# Interface changes in a nanobody designed against an anaerobic ribonucleotide reductase activating protein

The starting design was a 112-residue nanobody (VHH) modelled against the anaerobic ribonucleoside-triphosphate reductase activating protein from Eubacteriales. All structures and binding effects described here were predicted by computation, and none was measured in the laboratory.

Target sequence: MIISGLDKLTLLDYTGKVASIVFTGGCNFRCPYCHNGEMVKYPKNNIIAVEEVYDYLKKRVSVLDGVVISGGEPLIHEDIDDFMADIKELGYAIKLDTNGSCPEHLKKVIDKGLVDYVAMDIKGAPDKYGLITGRDSDDVSLTEKIKASVEIIMSSGVDYEFRTTYVKGLHDIEDAEEIGKLIRGAKRYFVQNYKESDRILVKLDDMGGVSDISLQPFEEDELKKIRNTITQYVGDVKVR

Starting design: EVQLVESGGGLVQAGGSLRLSCVASGISSSVNFMAWYRQPPGNERDWVATILVNLTKEADSVKGRFTVSRDNAKNTLYLQMNSLEPEDTATYYCWDYWRKIWGQGTLVTVSS

Co-folded model of the target and the binder:
Amino acid sequence: MIISGLDKLTLLDYTGKVASIVFTGGCNFRCPYCHNGEMVKYPKNNIIAVEEVYDYLKKRVSVLDGVVISGGEPLIHEDIDDFMADIKELGYAIKLDTNGSCPEHLKKVIDKGLVDYVAMDIKGAPDKYGLITGRDSDDVSLTEKIKASVEIIMSSGVDYEFRTTYVKGLHDIEDAEEIGKLIRGAKRYFVQNYKESDRILVKLDDMGGVSDISLQPFEEDELKKIRNTITQYVGDVKVR
Amino acid sequence: EVQLVESGGGLVQAGGSLRLSCVASGISSSVNFMAWYRQPPGNERDWVATILVNLTKEADSVKGRFTVSRDNAKNTLYLQMNSLEPEDTATYYCWDYWRKIWGQGTLVTVSS
């Protein structure tokens, strides 16, 4: 497994806990607006030794409550289970950020009791998943994997959230209906607005003509419409 | 394994129109991040147009005359070329940004 980043302290990324964030390198998606673009495209540019991260967490367990496992996609790494087990043994709570493309691995880590909270990204409406993630648009197995991961999370008893970052130019307000149906009955969902950045995946390496493509945040009233649509399917929906 | 095959090139008079196609074949793939380039005789490849999901951008030299679009059901990228000028004479290539592959090209010749 590749660790491409470590945030030693966060007060915001694990609700109610003082935590560190471990960023794994590499992802099986190519979302144009991904703010972790460098660790997705160039995962080996900034490798942190797993032992160094473990030693830091061992030293800090008396003052930190949790660890967020994030990055590209943590579940593409088969050895992530052993790392999470070691961190749990130190006494940490673990929050897992995932894109949900690995339902069998997700079920395995949940069943082993390795995660205390799951945050799963819902990238868009099912018929747009391939377009938004750069995966094959005809790959029905991707949509089935996403649905399987949603079902695994909701039926497991693990605490969780679903969330979508909405990007004007890629998502439409009408996508909210299909997203709501996908996660119907979920405990909580967050509507997140795209934040403009020159560091997003699609803008790395300046590939001619791409720098002028306009990815925009939604207006506040548009986000409220999205929220209102999803509240028909999910009991706790917030803009975050 | 994934291949891009351009078609629709040919000889056309100035002021005319052509529609180029680029079919992505092999294992099914998304055409969500693609471009058209052109190589005039004796020159380097120049960027013509890009499509990213539902967003498009055309080079200033072709703005208002050329339109890029796609049909995901057919894994096909299109370039509609109108008001063609002799300066548009080139071999036209499609490019897949994520897979970093080129098509074989299709020749467009615009006569005066």

Residues were numbered sequentially along each chain, without an antibody numbering scheme. The binder sat on a largely nonpolar surface. In CDR1, N32 met target L131, and F33 lay against target V202, M207 and V210. In CDR2, T50, L52 and L55 gathered around target I213. In CDR3, Y97 rested on target M207 and V210, and W98 on target R30 and L201. Framework residue W47 covered target G209. Each mutant was made from the running best and compared with it.

## CDR3 and CDR1 near target M207 and L131

Bearing the Y97F change, the binder was predicted to bind the target with about the same strength. Y97 had formed hydrogen bonds to the backbone of target M207 and G208. Phenylalanine lost these but kept the ring against target M207 and V210, suggesting that the hydroxyl added little in this design. The starting design remained the running best.

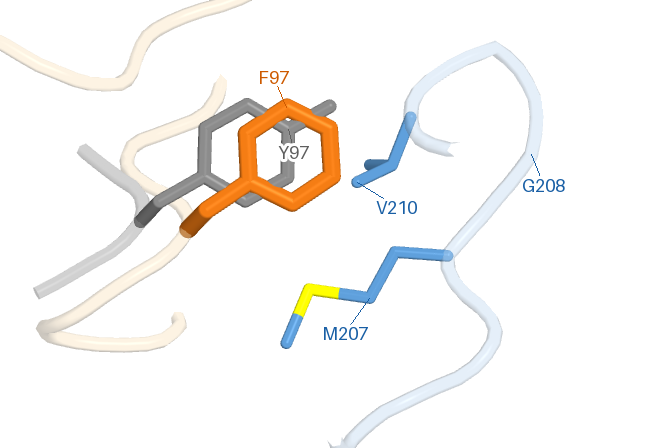
Y97F beside target M207, G208 and V210, with the old side chain in gray, the new one in orange and target residues in blue. Only one of the repeated predictions is pictured each time, with dashes for its possible hydrogen bonds; a bond that most other predictions lack is treated as absent in the text.

In silico, the N32G mutant's affinity improved over the running best. N32 had leaned on target L131 and hydrogen-bonded to its backbone, whereas glycine only grazed it. Binder W98 gained contact with target G134, while binder L52 and L55 parted from target V202 and L215, respectively. Removing the side chain may have relieved crowding or let the loop settle, outweighing the lost bond. N32G was carried forward.

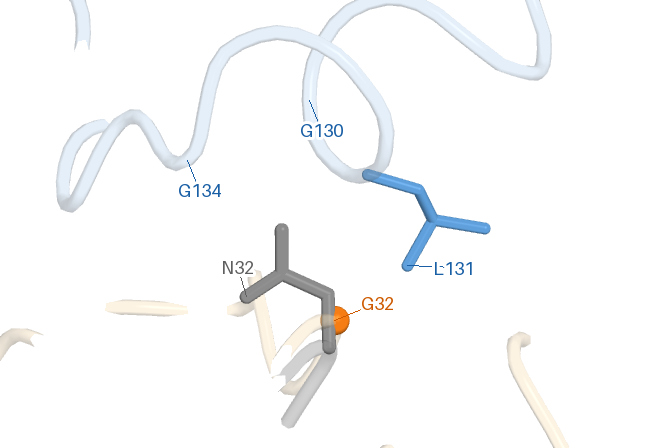
N32G beside target G130, L131 and G134.

## CDR1 and CDR2 near target D136, G169 and V210

Benchmarked against the running best, the S28T/V31I/L55I mutant ranked about equally for predicted binding. Binder position 28 stayed at the fringe of target D136, and position 31 lost its faint contact with target L131. I55 kept target G169 but left target I213, as did binder T50. New contacts from binder S29, S30 and Y37 to target D136, L131 and G208, respectively, may have offset these losses. None of the changes was kept.

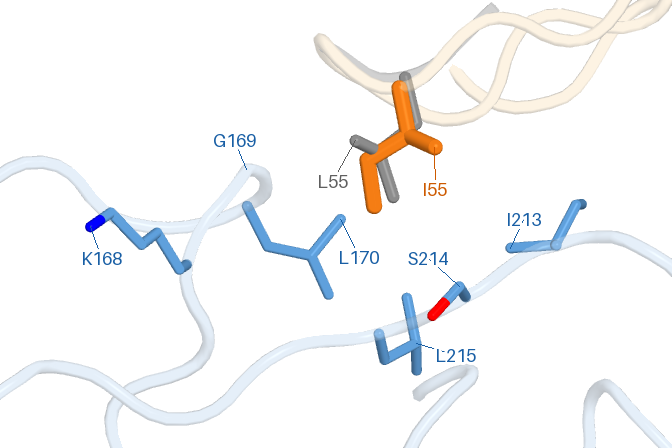
L55I beside target G169, L170, I213 and L215.

Relative to the running best, F33D made the predicted interaction with the target far weaker. F33 had lain against target V202 and V210, and the mutant could not be placed reliably on the target. Aspartate probably failed to fill the space left by the ring and brought a charge to a nonpolar patch, where shedding its water would be costly. F33 was retained.

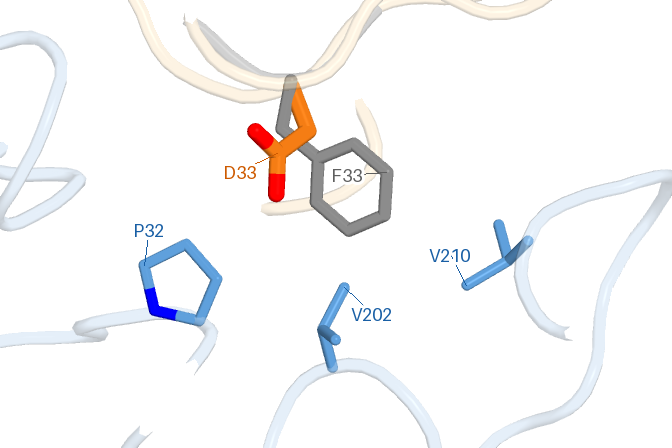
F33D, laid onto the earlier design's pose, beside target P32, V202 and V210.

## CDR3 and CDR2 near target P32 and G169

For the W98F mutant, the computed affinity held steady. The smaller ring kept target R30 and G134 and exchanged target L201 for P32. Binder Y37 and K57 gained hydrogen bonds to the target backbone, while binder T50 and Y97 lost contact with target I213 and M207, respectively. A single ring appeared to serve about as well as the indole, and the change was not adopted.

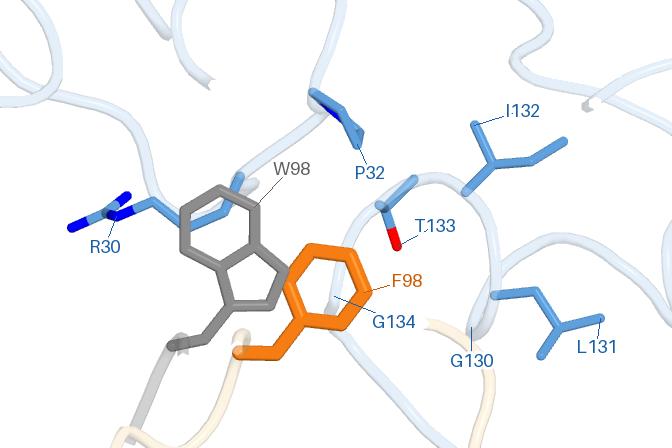
W98F beside target R30, P32 and the stretch from G130 to G134.

Applied together to this binder, L52A, L55M and R99F were predicted to be strongly detrimental to binding. L52 had contacted target P32 and I213, L55 had contacted target G169 and I213, and R99 had only brushed target D136. No dependable binding arrangement emerged for the mutant. Loss of nonpolar bulk at binder position 52 was a plausible cause, but the effects of the changes could not be separated. All were discarded.

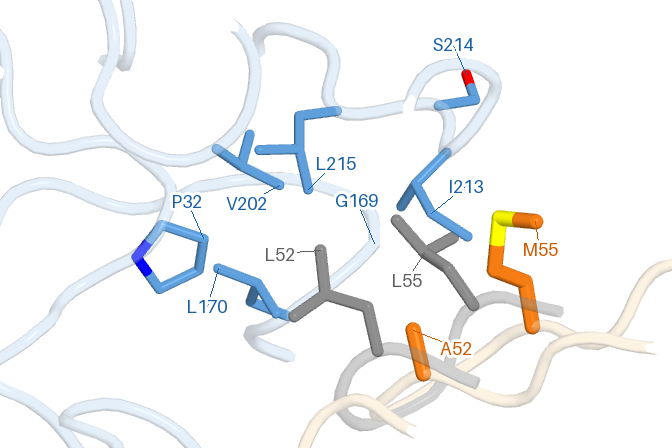
L52A and L55M beside target P32, G169, L170 and I213.

With S28T, N54T and W98F, the binder was expected to bind with essentially unchanged strength. T28 lay loosely near target S137, D138 and V140. T54 hydrogen-bonded to the backbone of target G169, which N54 had scarcely reached, and F98 again exchanged target L201 for P32. Binder Y37 and W102 gained contacts with target M207, while binder Y97 lost that residue and binder V53 lost target L131. Gains and losses seemed to cancel, and the running best stood.

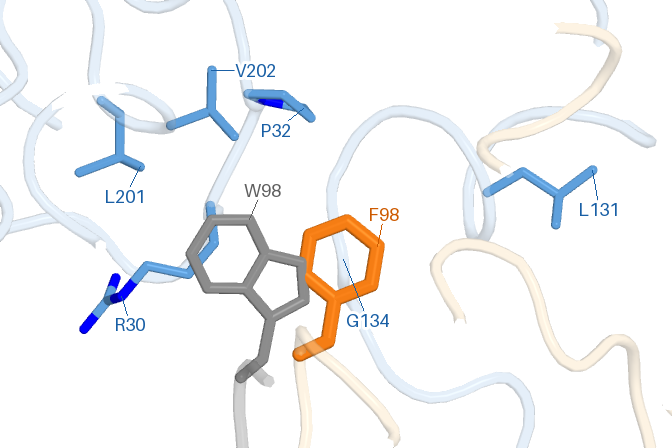
W98F beside target R30, P32, G134 and L201.

The N54D mutant's modelled affinity declined relative to the running best. N54 had made only glancing contact with target K128, G169, L170 and D172. D54 formed a backbone-to-backbone hydrogen bond with target G169 but placed its carboxylate close to that of target D172. Repulsion between the acids was the likely cost, although binder W98 also lost target L201. New contacts from binder Y37 and W102 did not compensate, and the change was dropped.

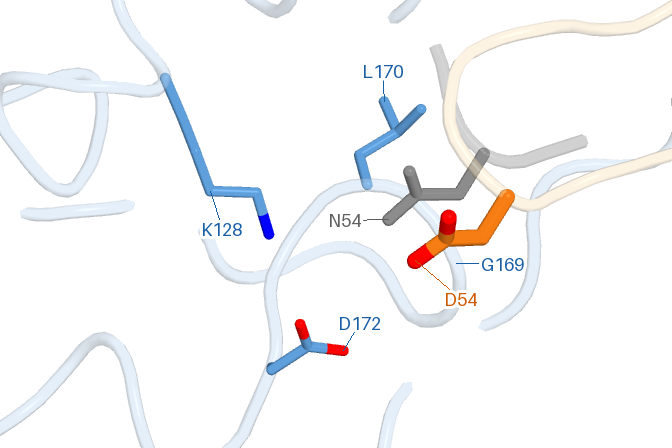
N54D beside target K128, G169, L170 and D172.

## CDR2 and CDR1 near target I213 and L131

Set against the running best, the L52H mutant ranked far lower for predicted binding. Leucine had packed against target P32 and I213, whereas the mutant had no well-defined position on the target. Histidine is similar in size but flat and polar, so it probably matched these aliphatic neighbours poorly. L52 was retained.

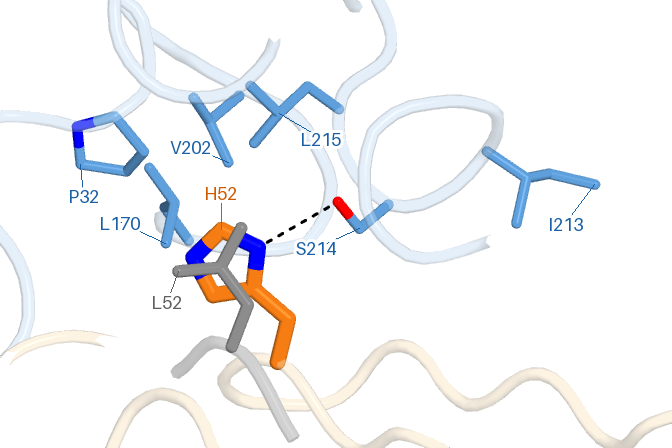
L52H beside target P32, L170, V202 and I213.

Compared with the running best, G32V made the computed interaction much weaker. G32 had just reached target L131, and the mutant complex was too uncertain for contacts to be assigned. Because glycine had also outperformed asparagine, the position seemed either to have little room or to favor a backbone shape that β-branched valine adopts poorly. G32 was retained.

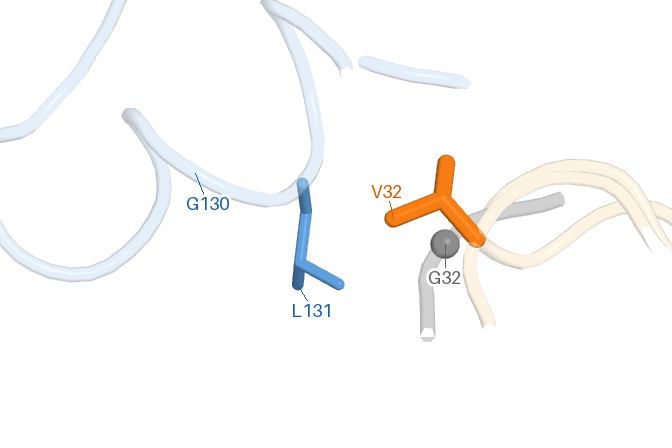
G32V beside target G130 and L131.

For the L52G mutant, the predicted affinity declined sharply. The change deleted the side chain that had bridged target P32 and I213, and no reliable complex was obtained. Glycine presumably left a cavity and loosened CDR2. Together with L52H, this suggested a need for both bulk and nonpolar character here. The running best was unchanged.

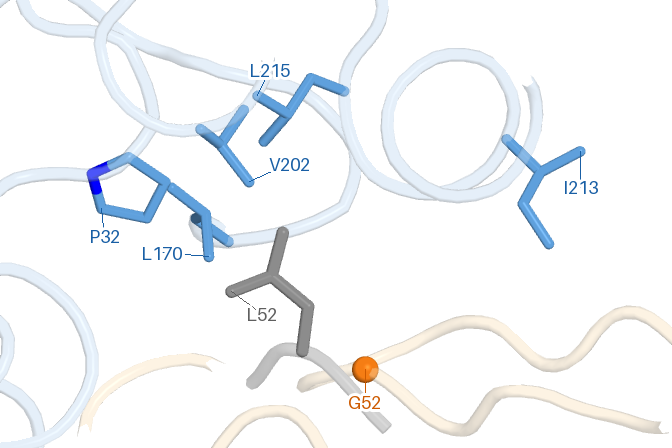
L52G beside target P32, L170, V202 and I213.

## The CDRs along target L131 to D138

Applied to this binder, W98Y was predicted to be beneficial for binding the target. Tyrosine kept target R30 and G134, gave up target L201, and added packing against target L131 and T133. It also hydrogen-bonded to the backbone of target L131 and I132. Since phenylalanine had been neutral here, the hydroxyl was the likely source of the gain, perhaps by satisfying backbone groups exposed at the end of a target helix. Elsewhere, binder S29, Y37 and K57 gained hydrogen bonds, while binder T50 and Y97 lost some packing. W98Y was carried forward with N32G.

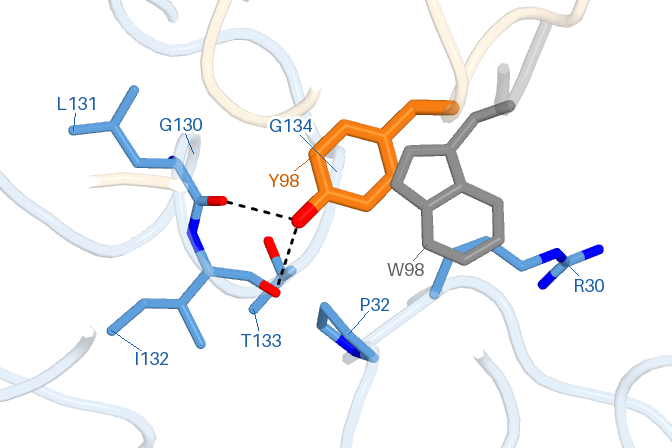
W98Y beside target R30, L131, I132, T133 and G134.

Bearing S28T, S29G and V53G, the binder was predicted to bind the target more strongly. T28, like the serine before it, only skimmed target S137 and D138. G29 lost a backbone hydrogen bond to target S137. V53 had packed against target L131 and L170, whereas G53 kept just a trace of the former contact. Binder T50 regained target I213, but binder L52 and Y97 lost target P32 and V210, respectively. The contacts did not explain the improvement, and no single change could be credited. All three entered the running best.

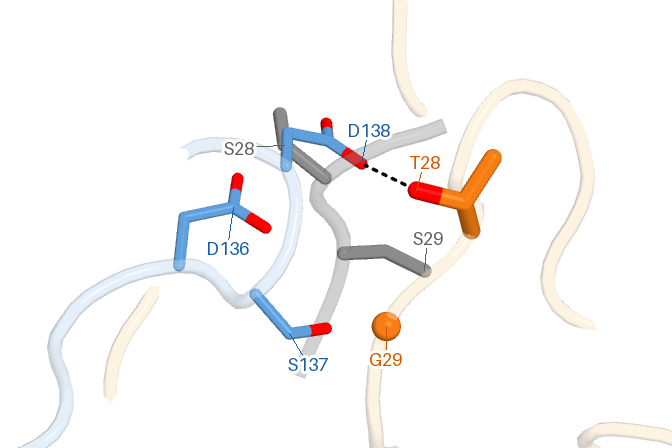
S28T and S29G beside target D136, S137 and D138.

In silico, the I27R mutant's affinity was on par with the running best. I27 had made no consistent contact, and arginine came only to the edge of target D138 without forming a salt bridge. Water may have screened any attraction there. Binder Y97 regained target V210 as binder T50 lost target I213. The change was not kept.

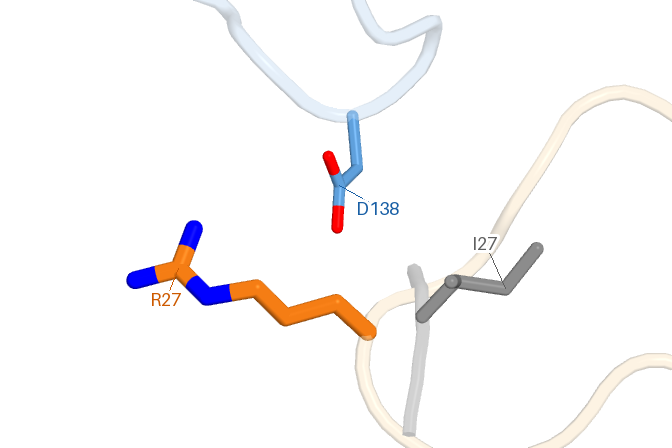
I27R beside target D138.

## CDR2 between target G169 and I213

Benchmarked against the running best, the L55I mutant ranked about equally for computed binding. Isoleucine met target G169 and I213 as leucine had, so the site appeared to accept either branching pattern. Binder Y97 again gained target V210 while binder T50 lost target I213. L55 was retained.

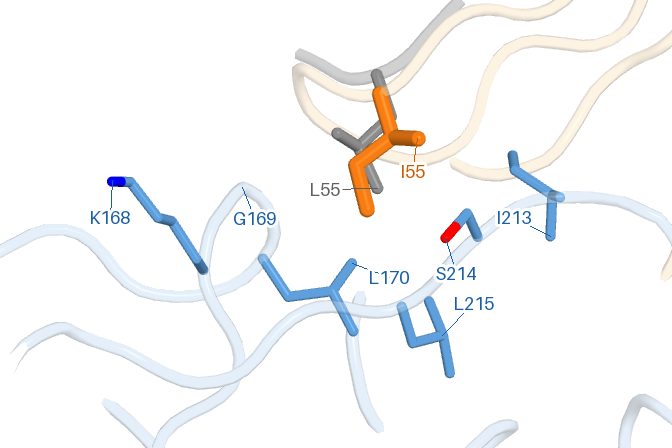
L55I beside target K168, G169, I213 and S214.

## The whole interface

The best design overall carried S28T, S29G, N32G, V53G and W98Y. Its predicted binding was far better than that of the starting design, and its interface was modelled with moderate confidence.

Final design: EVQLVESGGGLVQAGGSLRLSCVASGITGSVGFMAWYRQPPGNERDWVATILGNLTKEADSVKGRFTVSRDNAKNTLYLQMNSLEPEDTATYYCWDYYRKIWGQGTLVTVSS

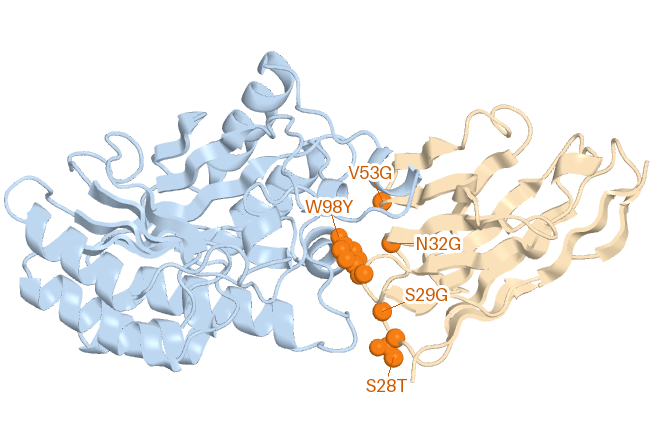
The final complex, with the target in pale blue, the binder in pale orange and the side chains that differ from the start as orange spheres.

The predictions favored a binder with a nonpolar core: aromatic F33 on target V202 and V210, and aliphatic L52 on target L170 and I213. Leucine or isoleucine served at binder position 55, and tyrosine or phenylalanine at 97 when compared in the starting design. At binder position 98, tyrosine was preferred over tryptophan and phenylalanine, probably because it combined packing with hydrogen bonds to the target backbone. Glycine was the best residue tried at binder position 32, whereas glycines at 29 and 53 were supported only as a set with T28.

In the final model, binder Y37, W95 and W102 also surrounded target M207, and binder R99 and K100 formed salt bridges with target D136 and D205, respectively, although none of these was tested alone. The predictions argued against an acid at binder position 33, histidine or glycine at 52, valine at 32, and a negative charge at 54 beside target D172.